User: The target is a polymerase beta nucleotidyltransferase domain-containing protein from Bacteroidota.

Target sequence: MSDKSEYGLLVEDLELIISILEKNDRIKEIVLFGSRAKGNYSDGSDIDLALKGDNLELRDLTNVKIDLDGLLIPNKIDLVIFNRITEKALIEHIQRVGIVLYKRV

Starting nanobody, numbered sequentially: QVQLQESGGGLVQAGGSLRLSCAASGQTSNILRMGWFRQAPGKEREFVALIIRSSGRTYYADSVQGRFTISRDNAETTVYLQMNSLKPEDTAVYYCAALVPRRNSDPPYKGYWGQGTQVTVSS

This is the structural model for those sequences.
Amino acid sequence: MSDKSEYGLLVEDLELIISILEKNDRIKEIVLFGSRAKGNYSDGSDIDLALKGDNLELRDLTNVKIDLDGLLIPNKIDLVIFNRITEKALIEHIQRVGIVLYKRV
Amino acid sequence: QVQLQESGGGLVQAGGSLRLSCAASGQTSNILRMGWFRQAPGKEREFVALIIRSSGRTYYADSVQGRFTISRDNAETTVYLQMNSLKPEDTAVYYCAALVPRRNSDPPYKGYWGQGTQVTVSS
């Protein structure tokens, strides 16, 4: 198990999160945002992820959230579907500070 | 393939202590991490404490940091949660959980959960 960390998270935990999310073929891109992307997080900060992809619906989040809950990761993982965001401030935040963790080729 | 059995729950006065145990049985050699979660009535289940098998590194929710300690036996199949300085807000059902890898599977792991043990902290 790796002790390396990125954005205050173990690299192994990031890899597990990505491995779960990438199994849904509709998810094309995973973008980290919020305090961890800005660099002003604490150990207990949430993991905020925006999902981009083809015709993502809220039900797509239900299955991945069940799998993510099974990872026993100590942080709360918050998922949003980028194309369903209506708050302009959130869209601009993600565009300004978002860090692409995964992009399907 | 893995069974988890919690014990040690009960009623305790605020300021008191309890020790929870979770014994894992079955195919335990591949467990990557074990931990404790809790769920109070009307609330979502929340993380409490976690121990990584390979390194022994521990993690705690902010709300329990400094009061709770997760540990394990020498065989690494039983984990304990020592809960000190208990508060009424610690009242919940406490669940043991374990994560096991599943090679060539989707998802590449399986989470196992115990049935839970009630902890009640009276004021």
């Amino acid at each position: 198990m790796s002790d390396k960390s990125e954005y205050g998270l173990l690299v192994e935990d990031l890899e597990l999160i990505i491995s779960i999310l990438e199994k849904n073929d509709r998810i094309k891109e995973i973008v980290l945002f919020g305090s961890r992307a800005k660099g002003n997080y604490s150990d207990g900060s949430d993991i905020d992820l925006a999902l981009k992809g083809d015709n993502l619906e809220l039900r797509d989040l239900t299955n991945v959230k069940i799998d993510l809950d099974g990872l026993l990761i100590p942080n709360k993982i918050d998922l949003v579907i980028f194309n369903r965001i209506t708050e302009k401030a959130l869209i601009e935040h993600i565009q300004r500070v978002g860090i692409v963790l995964y992009k399907r080729v | 393939q893995v069974q988890l059995q919690e014990s040690g729950g009960g009623l305790v006065q605020a300021g008191g202590s309890l020790r929870l145990s979770c014994a894992a049985s079955g195919q335990t050699s591949n467990i990557l991490r074990m931990g404790w979660f809790r769920q109070a009535p009307g609330k979502e289940r929340e993380f409490v404490a976690l121990i990584i098998r390979s390194s022994g590194r521990t993690y705690y929710a902010d709300s329990v940091q400094g009061r709770f300690t997760i540990s394990r036996d020498n065989a690494e199949t039983t984990v304990y949660l020592q809960m000190n300085s208990l508060k009424p807000e610690d009242t919940a059902v406490y669940y043991c959980a374990a994560l096991v890898p599943r090679r060539n599977s989707d998802p590449p792991y399986k989470g196992y959960w115990g049935q839970g043990t009630q902890v009640t902290v009276s004021s």

Model: All structures and outcomes here are computational predictions, not measurements.

User: Round 1 changes the nanobody's Arg33 to Ile, Arg57 to Glu and Asp106 to Glu. Arg33, in CDR1, salt-bridges target Asp13 and meets target Leu72 by packing and a backbone hydrogen bond. Arg57 grazes target Leu10, and Asp106 pairs with target Lys23. Would binding get stronger?

Model: No, it is predicted to weaken, and no reliable pose emerges. Losing arginine's polar contacts is a plausible cause, though the mutations cannot be separated.

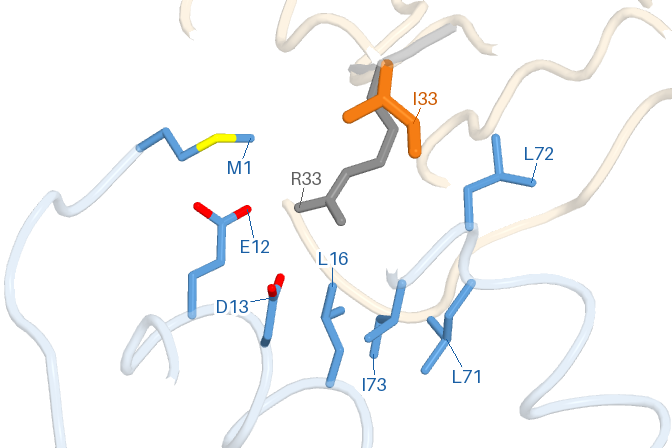
Arg33 to Ile, overlaid on the parent's pose near target Asp13 and Leu72, with the old side chain gray, the new one orange and target residues blue. Throughout, dashed lines are the polar contacts of just the one model drawn; the text counts only contacts that most of the models share.

User: Suppose we swap Pro107 to Asp and Gly111 to Ser in CDR3. Pro107 brushes target Lys23 and Asp67, and Gly111 brushes target Gly70. Is that an upgrade?

Model: Yes, a predicted upgrade, and this becomes the parent sequence. Asp107 salt-bridges target Lys23, which binder Asp106 stops packing against, while Ser111 stays in light contact. Binder Arg57 also pairs with target Asp3. The new charge pairs may explain the gain.

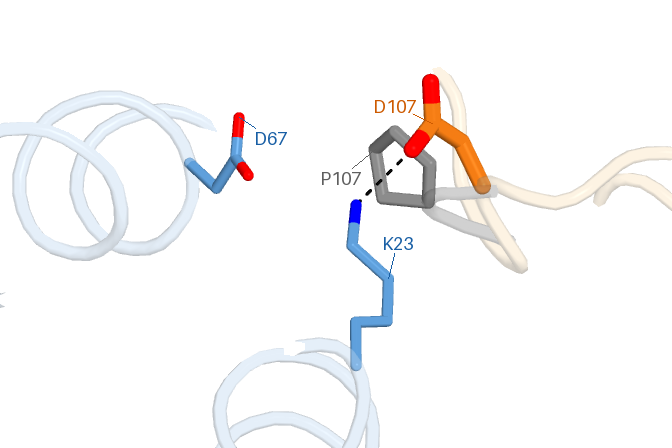
Pro107 to Asp, with target Lys23 and Asp67.

User: Leu99, in CDR3, rests against target Leu16, Leu71 and Leu72. Does Leu99 to Val outperform the parent sequence?

Model: No, it underperforms in the prediction, and its placement is uncertain. Valine is probably too short to span these leucines.

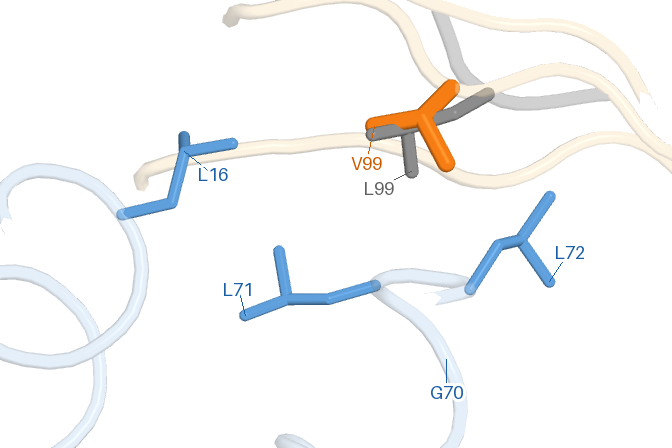
Leu99 to Val, with target Leu16, Leu71 and Leu72.

User: With Leu99 to Trp at that leucine cluster, plus Asp107 to Glu at the bridge to target Lys23, would binding strengthen?

Model: No, it is expected to weaken sharply, with no trustworthy pose. Tryptophan may overfill a space suited to leucine, although the longer acid could contribute.

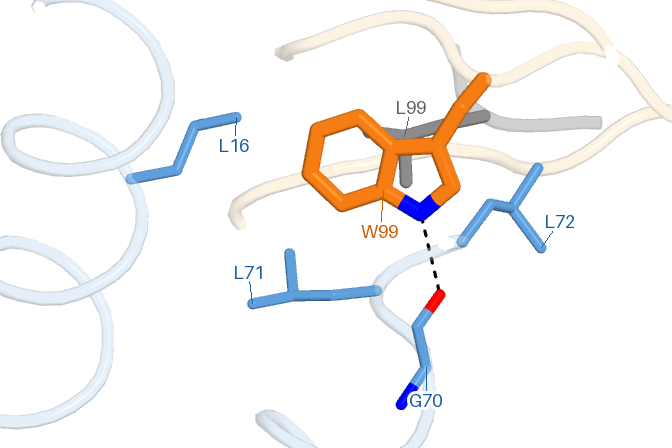
Leu99 to Trp, with target Leu16, Leu71 and Leu72.

User: Round 5 combines Ile52 to Leu and Ser54 to Arg in CDR2 with Pro101 to Arg in CDR3. Only Ile52 makes contact, lightly, with target Glu12. An upgrade?

Model: Yes, a modelled upgrade, and all three carry forward. Leu52 skims target Asp3 and Leu10, Arg54 skims target Met1, and Arg101 has no lasting partner. Binder Tyr109 gains packing on target Ser19, while binder Arg57 loses its salt bridge. These contacts do not clearly explain the gain.

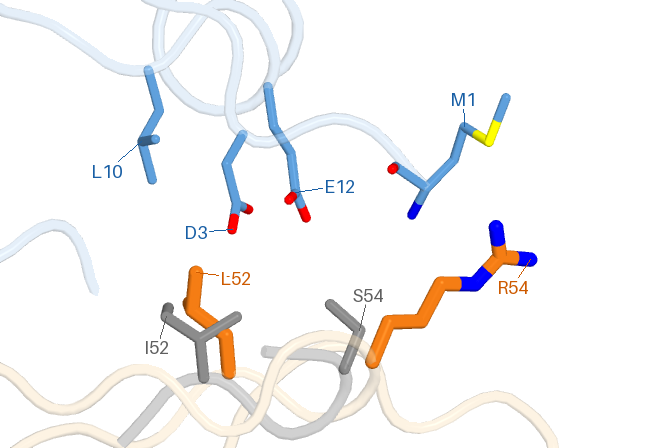
Ile52 to Leu and Ser54 to Arg, with target Met1, Asp3, Leu10 and Glu12.

User: Does Ser55 to Asp with Arg103 to Ile beat the parent sequence? Ser55, in CDR2, just reaches target Asp3, and Arg103, in CDR3, has no stable contact.

Model: No, predicted performance is on par, so neither is kept. Asp55 sits near the like-charged target Asp3, and Ile103 finds no partner. Solvent may soften the repulsion at this edge.

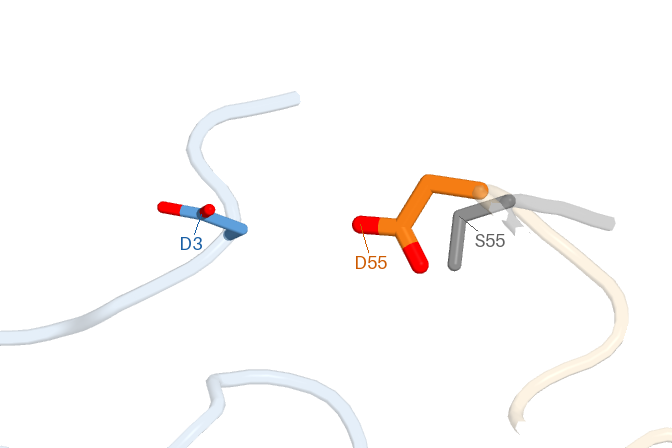
Ser55 to Asp, with target Asp3.

User: Ala97, at the base of CDR3, lies against target Leu72. Would Ala97 to Ile strengthen binding?

Model: Yes, it is predicted to, and it joins the parent sequence. Ile97 still meets target Leu72, but the pose shifts. Binder Arg33 gains a hydrogen bond to target Leu71's backbone, and framework Phe37 and Arg45 engage target Asp69 by packing and a salt bridge, respectively. Binder Leu99 and Trp113 stop packing on target Leu72. The added bulk seems to reseat the target favorably.

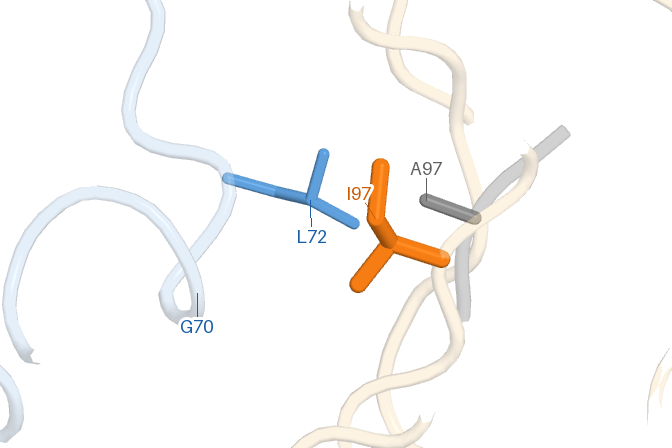
Ala97 to Ile, with target Gly70 and Leu72.

User: Suppose we swap Leu32 to Ile, in CDR1, where leucine has no consistent target contact. An upgrade?

Model: Yes, a computed upgrade, and it is kept. Ile32 only grazes target Glu12, which hardly explains it. Beta branching might steady the loop beside binder Arg33.

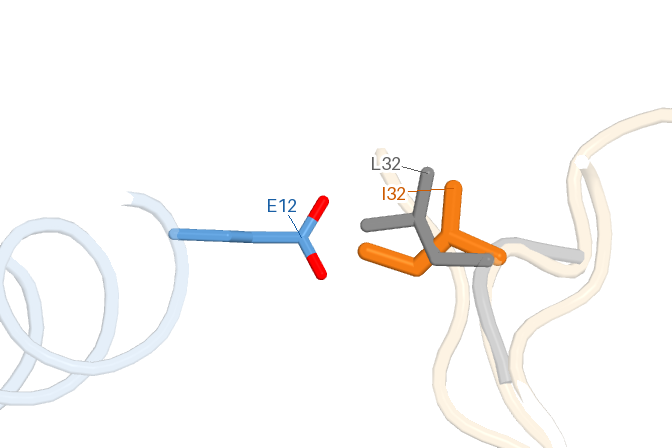
Leu32 to Ile, with target Glu12.

User: Round 9 has Ile32 to Leu, Ile97 to Gly and Asp107 to Gln. These now touch target Glu12, Leu72 and Lys23, respectively. Does it outperform the parent sequence?

Model: No, it falls far short in the prediction. Leu32, Gly97 and Gln107 merely brush target Leu16, Leu72 and Lys23. Binder Trp113 returns to target Leu72, but the contacts with target Asp69 and Leu71's backbone disappear. Lost bulk and lost charge probably both matter.

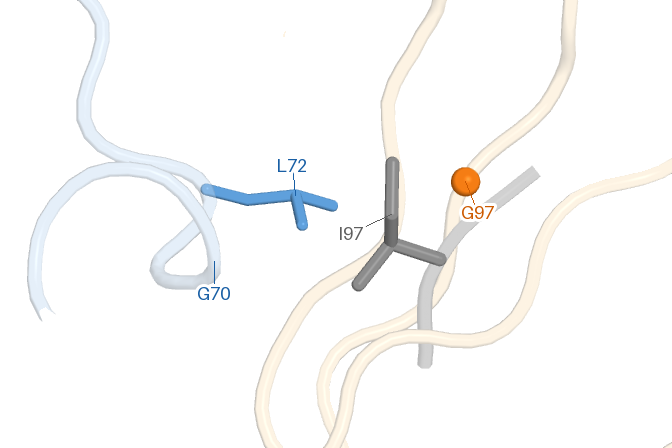
Ile97 to Gly, with target Gly70 and Leu72.

User: Arg33 now bridges target Glu12 and Asp13, hydrogen-bonds to the backbone of target Leu71 and Leu72, and packs against the latter. Would Arg33 to Lys bind more strongly?

Model: No, modelled binding weakens. Lysine keeps those contacts except target Glu12, which binder Arg101 picks up, and binder Leu50 gains packing on target Pro74. Arginine's broad guanidinium group likely serves both acids better than a compact amine can.

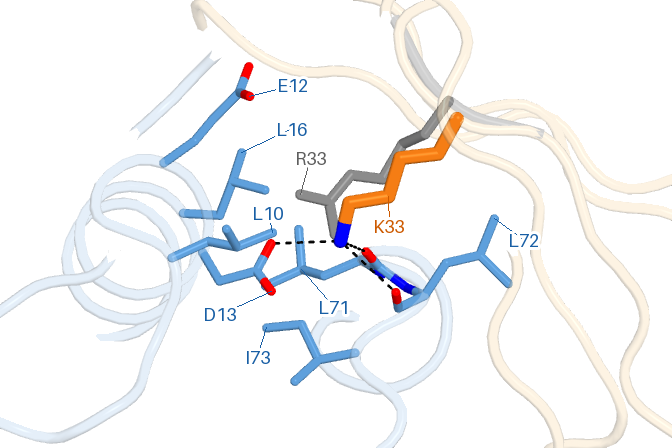
Arg33 to Lys, with target Glu12, Asp13, Leu71 and Leu72.

User: Leu50, in CDR2, also presses against target Leu72. Would Leu50 to Val be an upgrade?

Model: Yes, a predicted upgrade, giving a new parent sequence. Valine keeps the same contact, so the reason is unclear. A smaller side chain may leave target Leu72 more room.

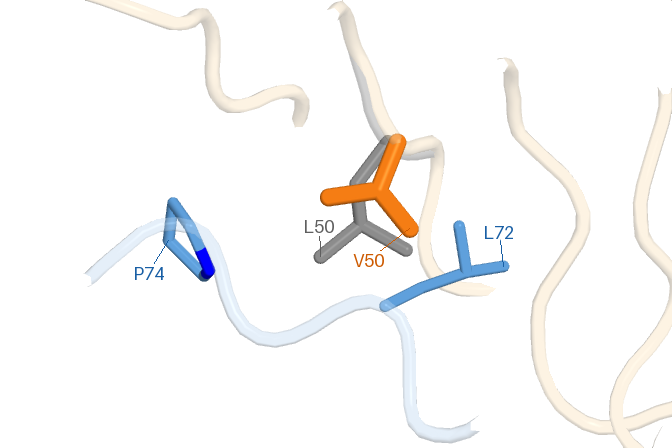
Leu50 to Val, with target Leu72 and Pro74.

User: Ser55 currently has no steady partner. Does Ser55 to Leu outperform the parent sequence?

Model: No, computed binding is on par, and serine stays. Leucine only skims target Asp3, probably burying little surface.

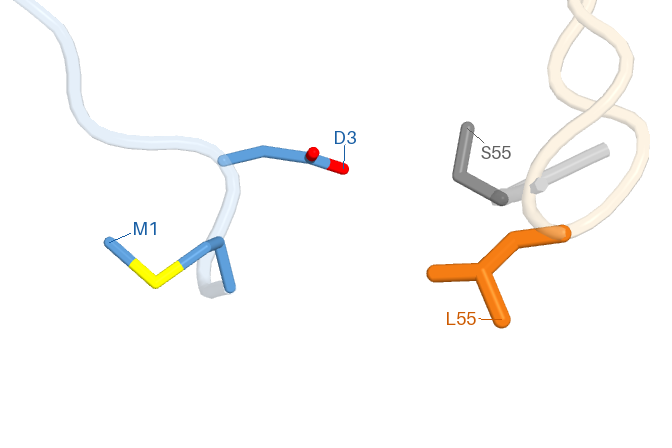
Ser55 to Leu, with target Met1 and Asp3.

User: Would Arg33 to Leu strengthen binding? Arginine contacts target Glu12, Asp13, Leu72 and the backbone of Leu71.

Model: No, predicted binding is much weaker, and the complex cannot be placed reliably. Leucine offers neither charge nor side-chain hydrogen bonds, which suggests that packing alone is insufficient here.

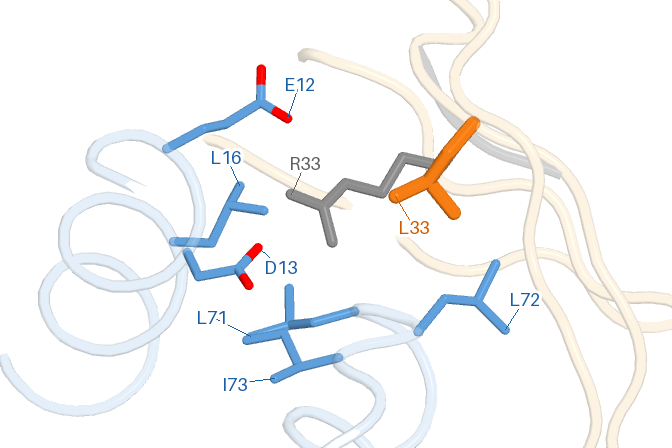
Arg33 to Leu, overlaid on the parent's pose, with target Glu12, Asp13, Leu71 and Leu72.

User: Suppose we pair Ser55 to Asn with Tyr109 to Val. Ser55 has no firm contact, while Tyr109, in CDR3, lies on helical target residues Leu16 and Ser19. An upgrade?

Model: No, more of a wash in the prediction, so neither is kept. Asn55 hydrogen-bonds to target Asp3, and Val109 retains only target Leu16. Binder Arg45 gains packing on target Ile66, while binder Arg33 loses packing on target Leu72. Gains and losses may cancel.

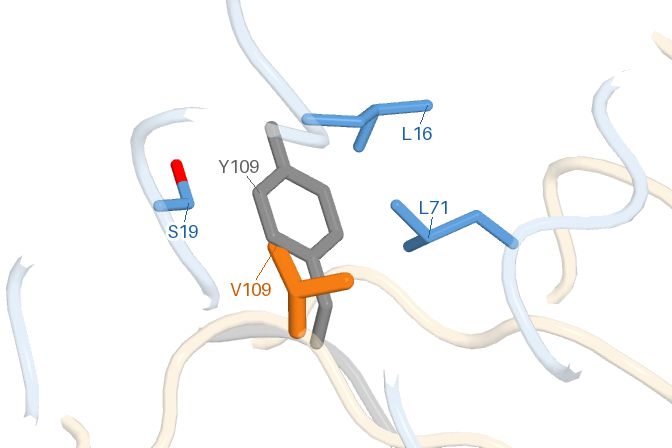
Tyr109 to Val, with target Leu16, Ser19 and Leu71.

User: Gly35, in CDR1, lightly touches target Leu72. Does Gly35 to Ile beat the parent sequence?

Model: No, it is expected to do far worse, and no dependable pose appears. Isoleucine likely occupies the space that target Leu72 needs.

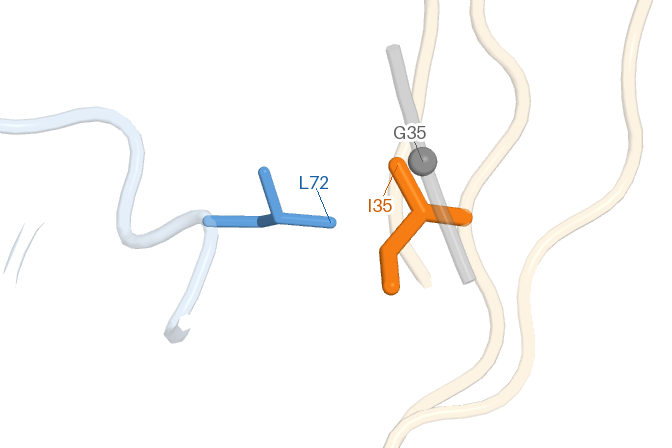
Gly35 to Ile, with target Leu72.

User: Arg57, in CDR2, just grazes target Asp3. Would Arg57 to Gln make binding stronger?

Model: No, predicted binding stays about the same, and arginine remains. Glutamine makes no lasting contact, suggesting that the original one contributes little.

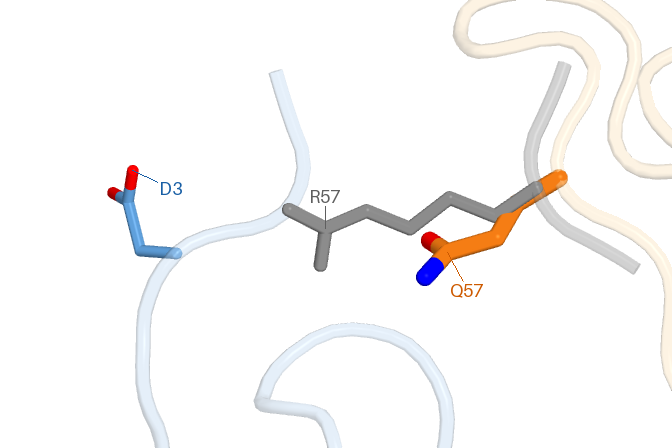
Arg57 to Gln, with target Asp3.

User: Round 17 has Val50 to Leu, Ser55 to Thr and Ile97 to Ala. Val50 and Ile97 meet target Leu72, Ile97 also meets target Gly70, and Ser55 is free. An upgrade?

Model: No, a large predicted downgrade. Leu50 adds target Pro74, Thr55 brushes target Asp3, and Ala97 keeps only target Leu72. The pose shifts, and binder Leu99 and Trp113 pack on that leucine in place of binder Phe47. Binder Arg33 loses target Leu71's backbone, and binder Phe37 loses target Asp69. Reversing two individually favorable mutations probably explains the drop.

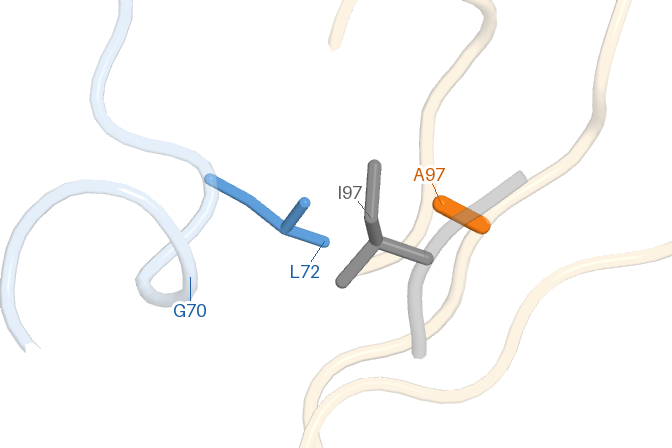
Ile97 to Ala, with target Gly70 and Leu72.

User: Does combining Arg57 to Asn, Ile97 to Phe and Tyr109 to Arg outperform the parent sequence? Arg57 skims target Asp3, Ile97 contacts target Gly70 and Leu72, and Tyr109 covers target Leu16 and Ser19.

Model: No, it badly underperforms in the prediction, without a credible pose. Phenylalanine may crowd target Leu72, and arginine may suit target Leu16 poorly, but neither is tested alone.

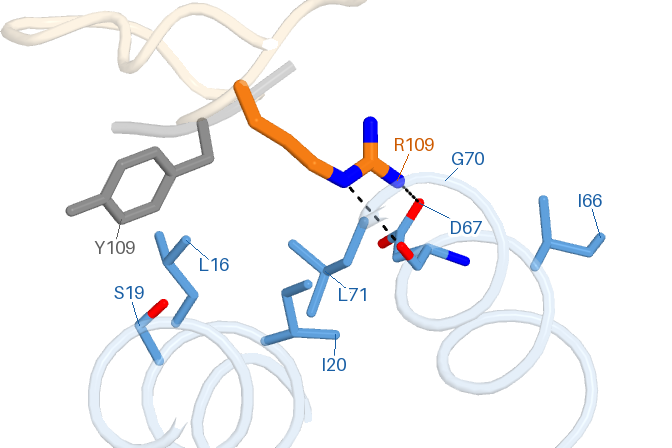
Tyr109 to Arg, with target Leu16, Ser19 and Leu71.

User: Which design comes out best, and what does this target want?

Model: The round 11 design, predicted to bind far better than the start, with a confidently modelled interface. It carries Leu32 to Ile, Leu50 to Val, Ile52 to Leu, Ser54 to Arg, Ala97 to Ile, Pro101 to Arg, Pro107 to Asp and Gly111 to Ser.

Its sequence: QVQLQESGGGLVQAGGSLRLSCAASGQTSNIIRMGWFRQAPGKEREFVAVILRRSGRTYYADSVQGRFTISRDNAETTVYLQMNSLKPEDTAVYYCIALVRRRNSDDPYKSYWGQGTQVTVSS

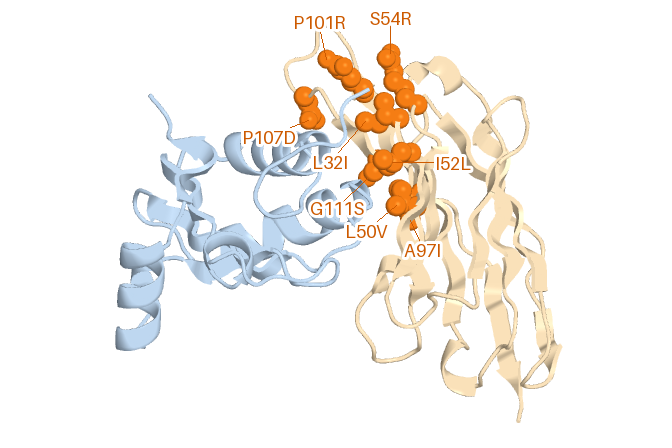
The final complex, with the target pale blue, the binder pale orange and mutated side chains as orange spheres.

The predictions favor a fitted hydrophobic pocket for target loop residue Leu72, built from binder Phe37, Phe47, Val50 and Ile97, with Gly35 leaving room. Binder Leu99 covers target Leu16 and Leu71, while binder Tyr59 and Phe47 meet target Pro74, and binder Trp113 lies against target Asp69 and Gly70.

Around this core, they favor arginine at binder position 33 for target Glu12, Asp13 and Leu71's backbone, and probably aspartate at binder position 107 for target Lys23. Isoleucine is preferred at binder position 32, for unclear reasons, while positions 55 and 57 appear tolerant.

On the binder, the predictions argue against replacing Arg33, even with lysine, adding bulk at Gly35 or shortening Leu99. Large aromatics at 97 or 99 and shrinking Ile97 also look unfavorable, though those mutations occur only alongside others.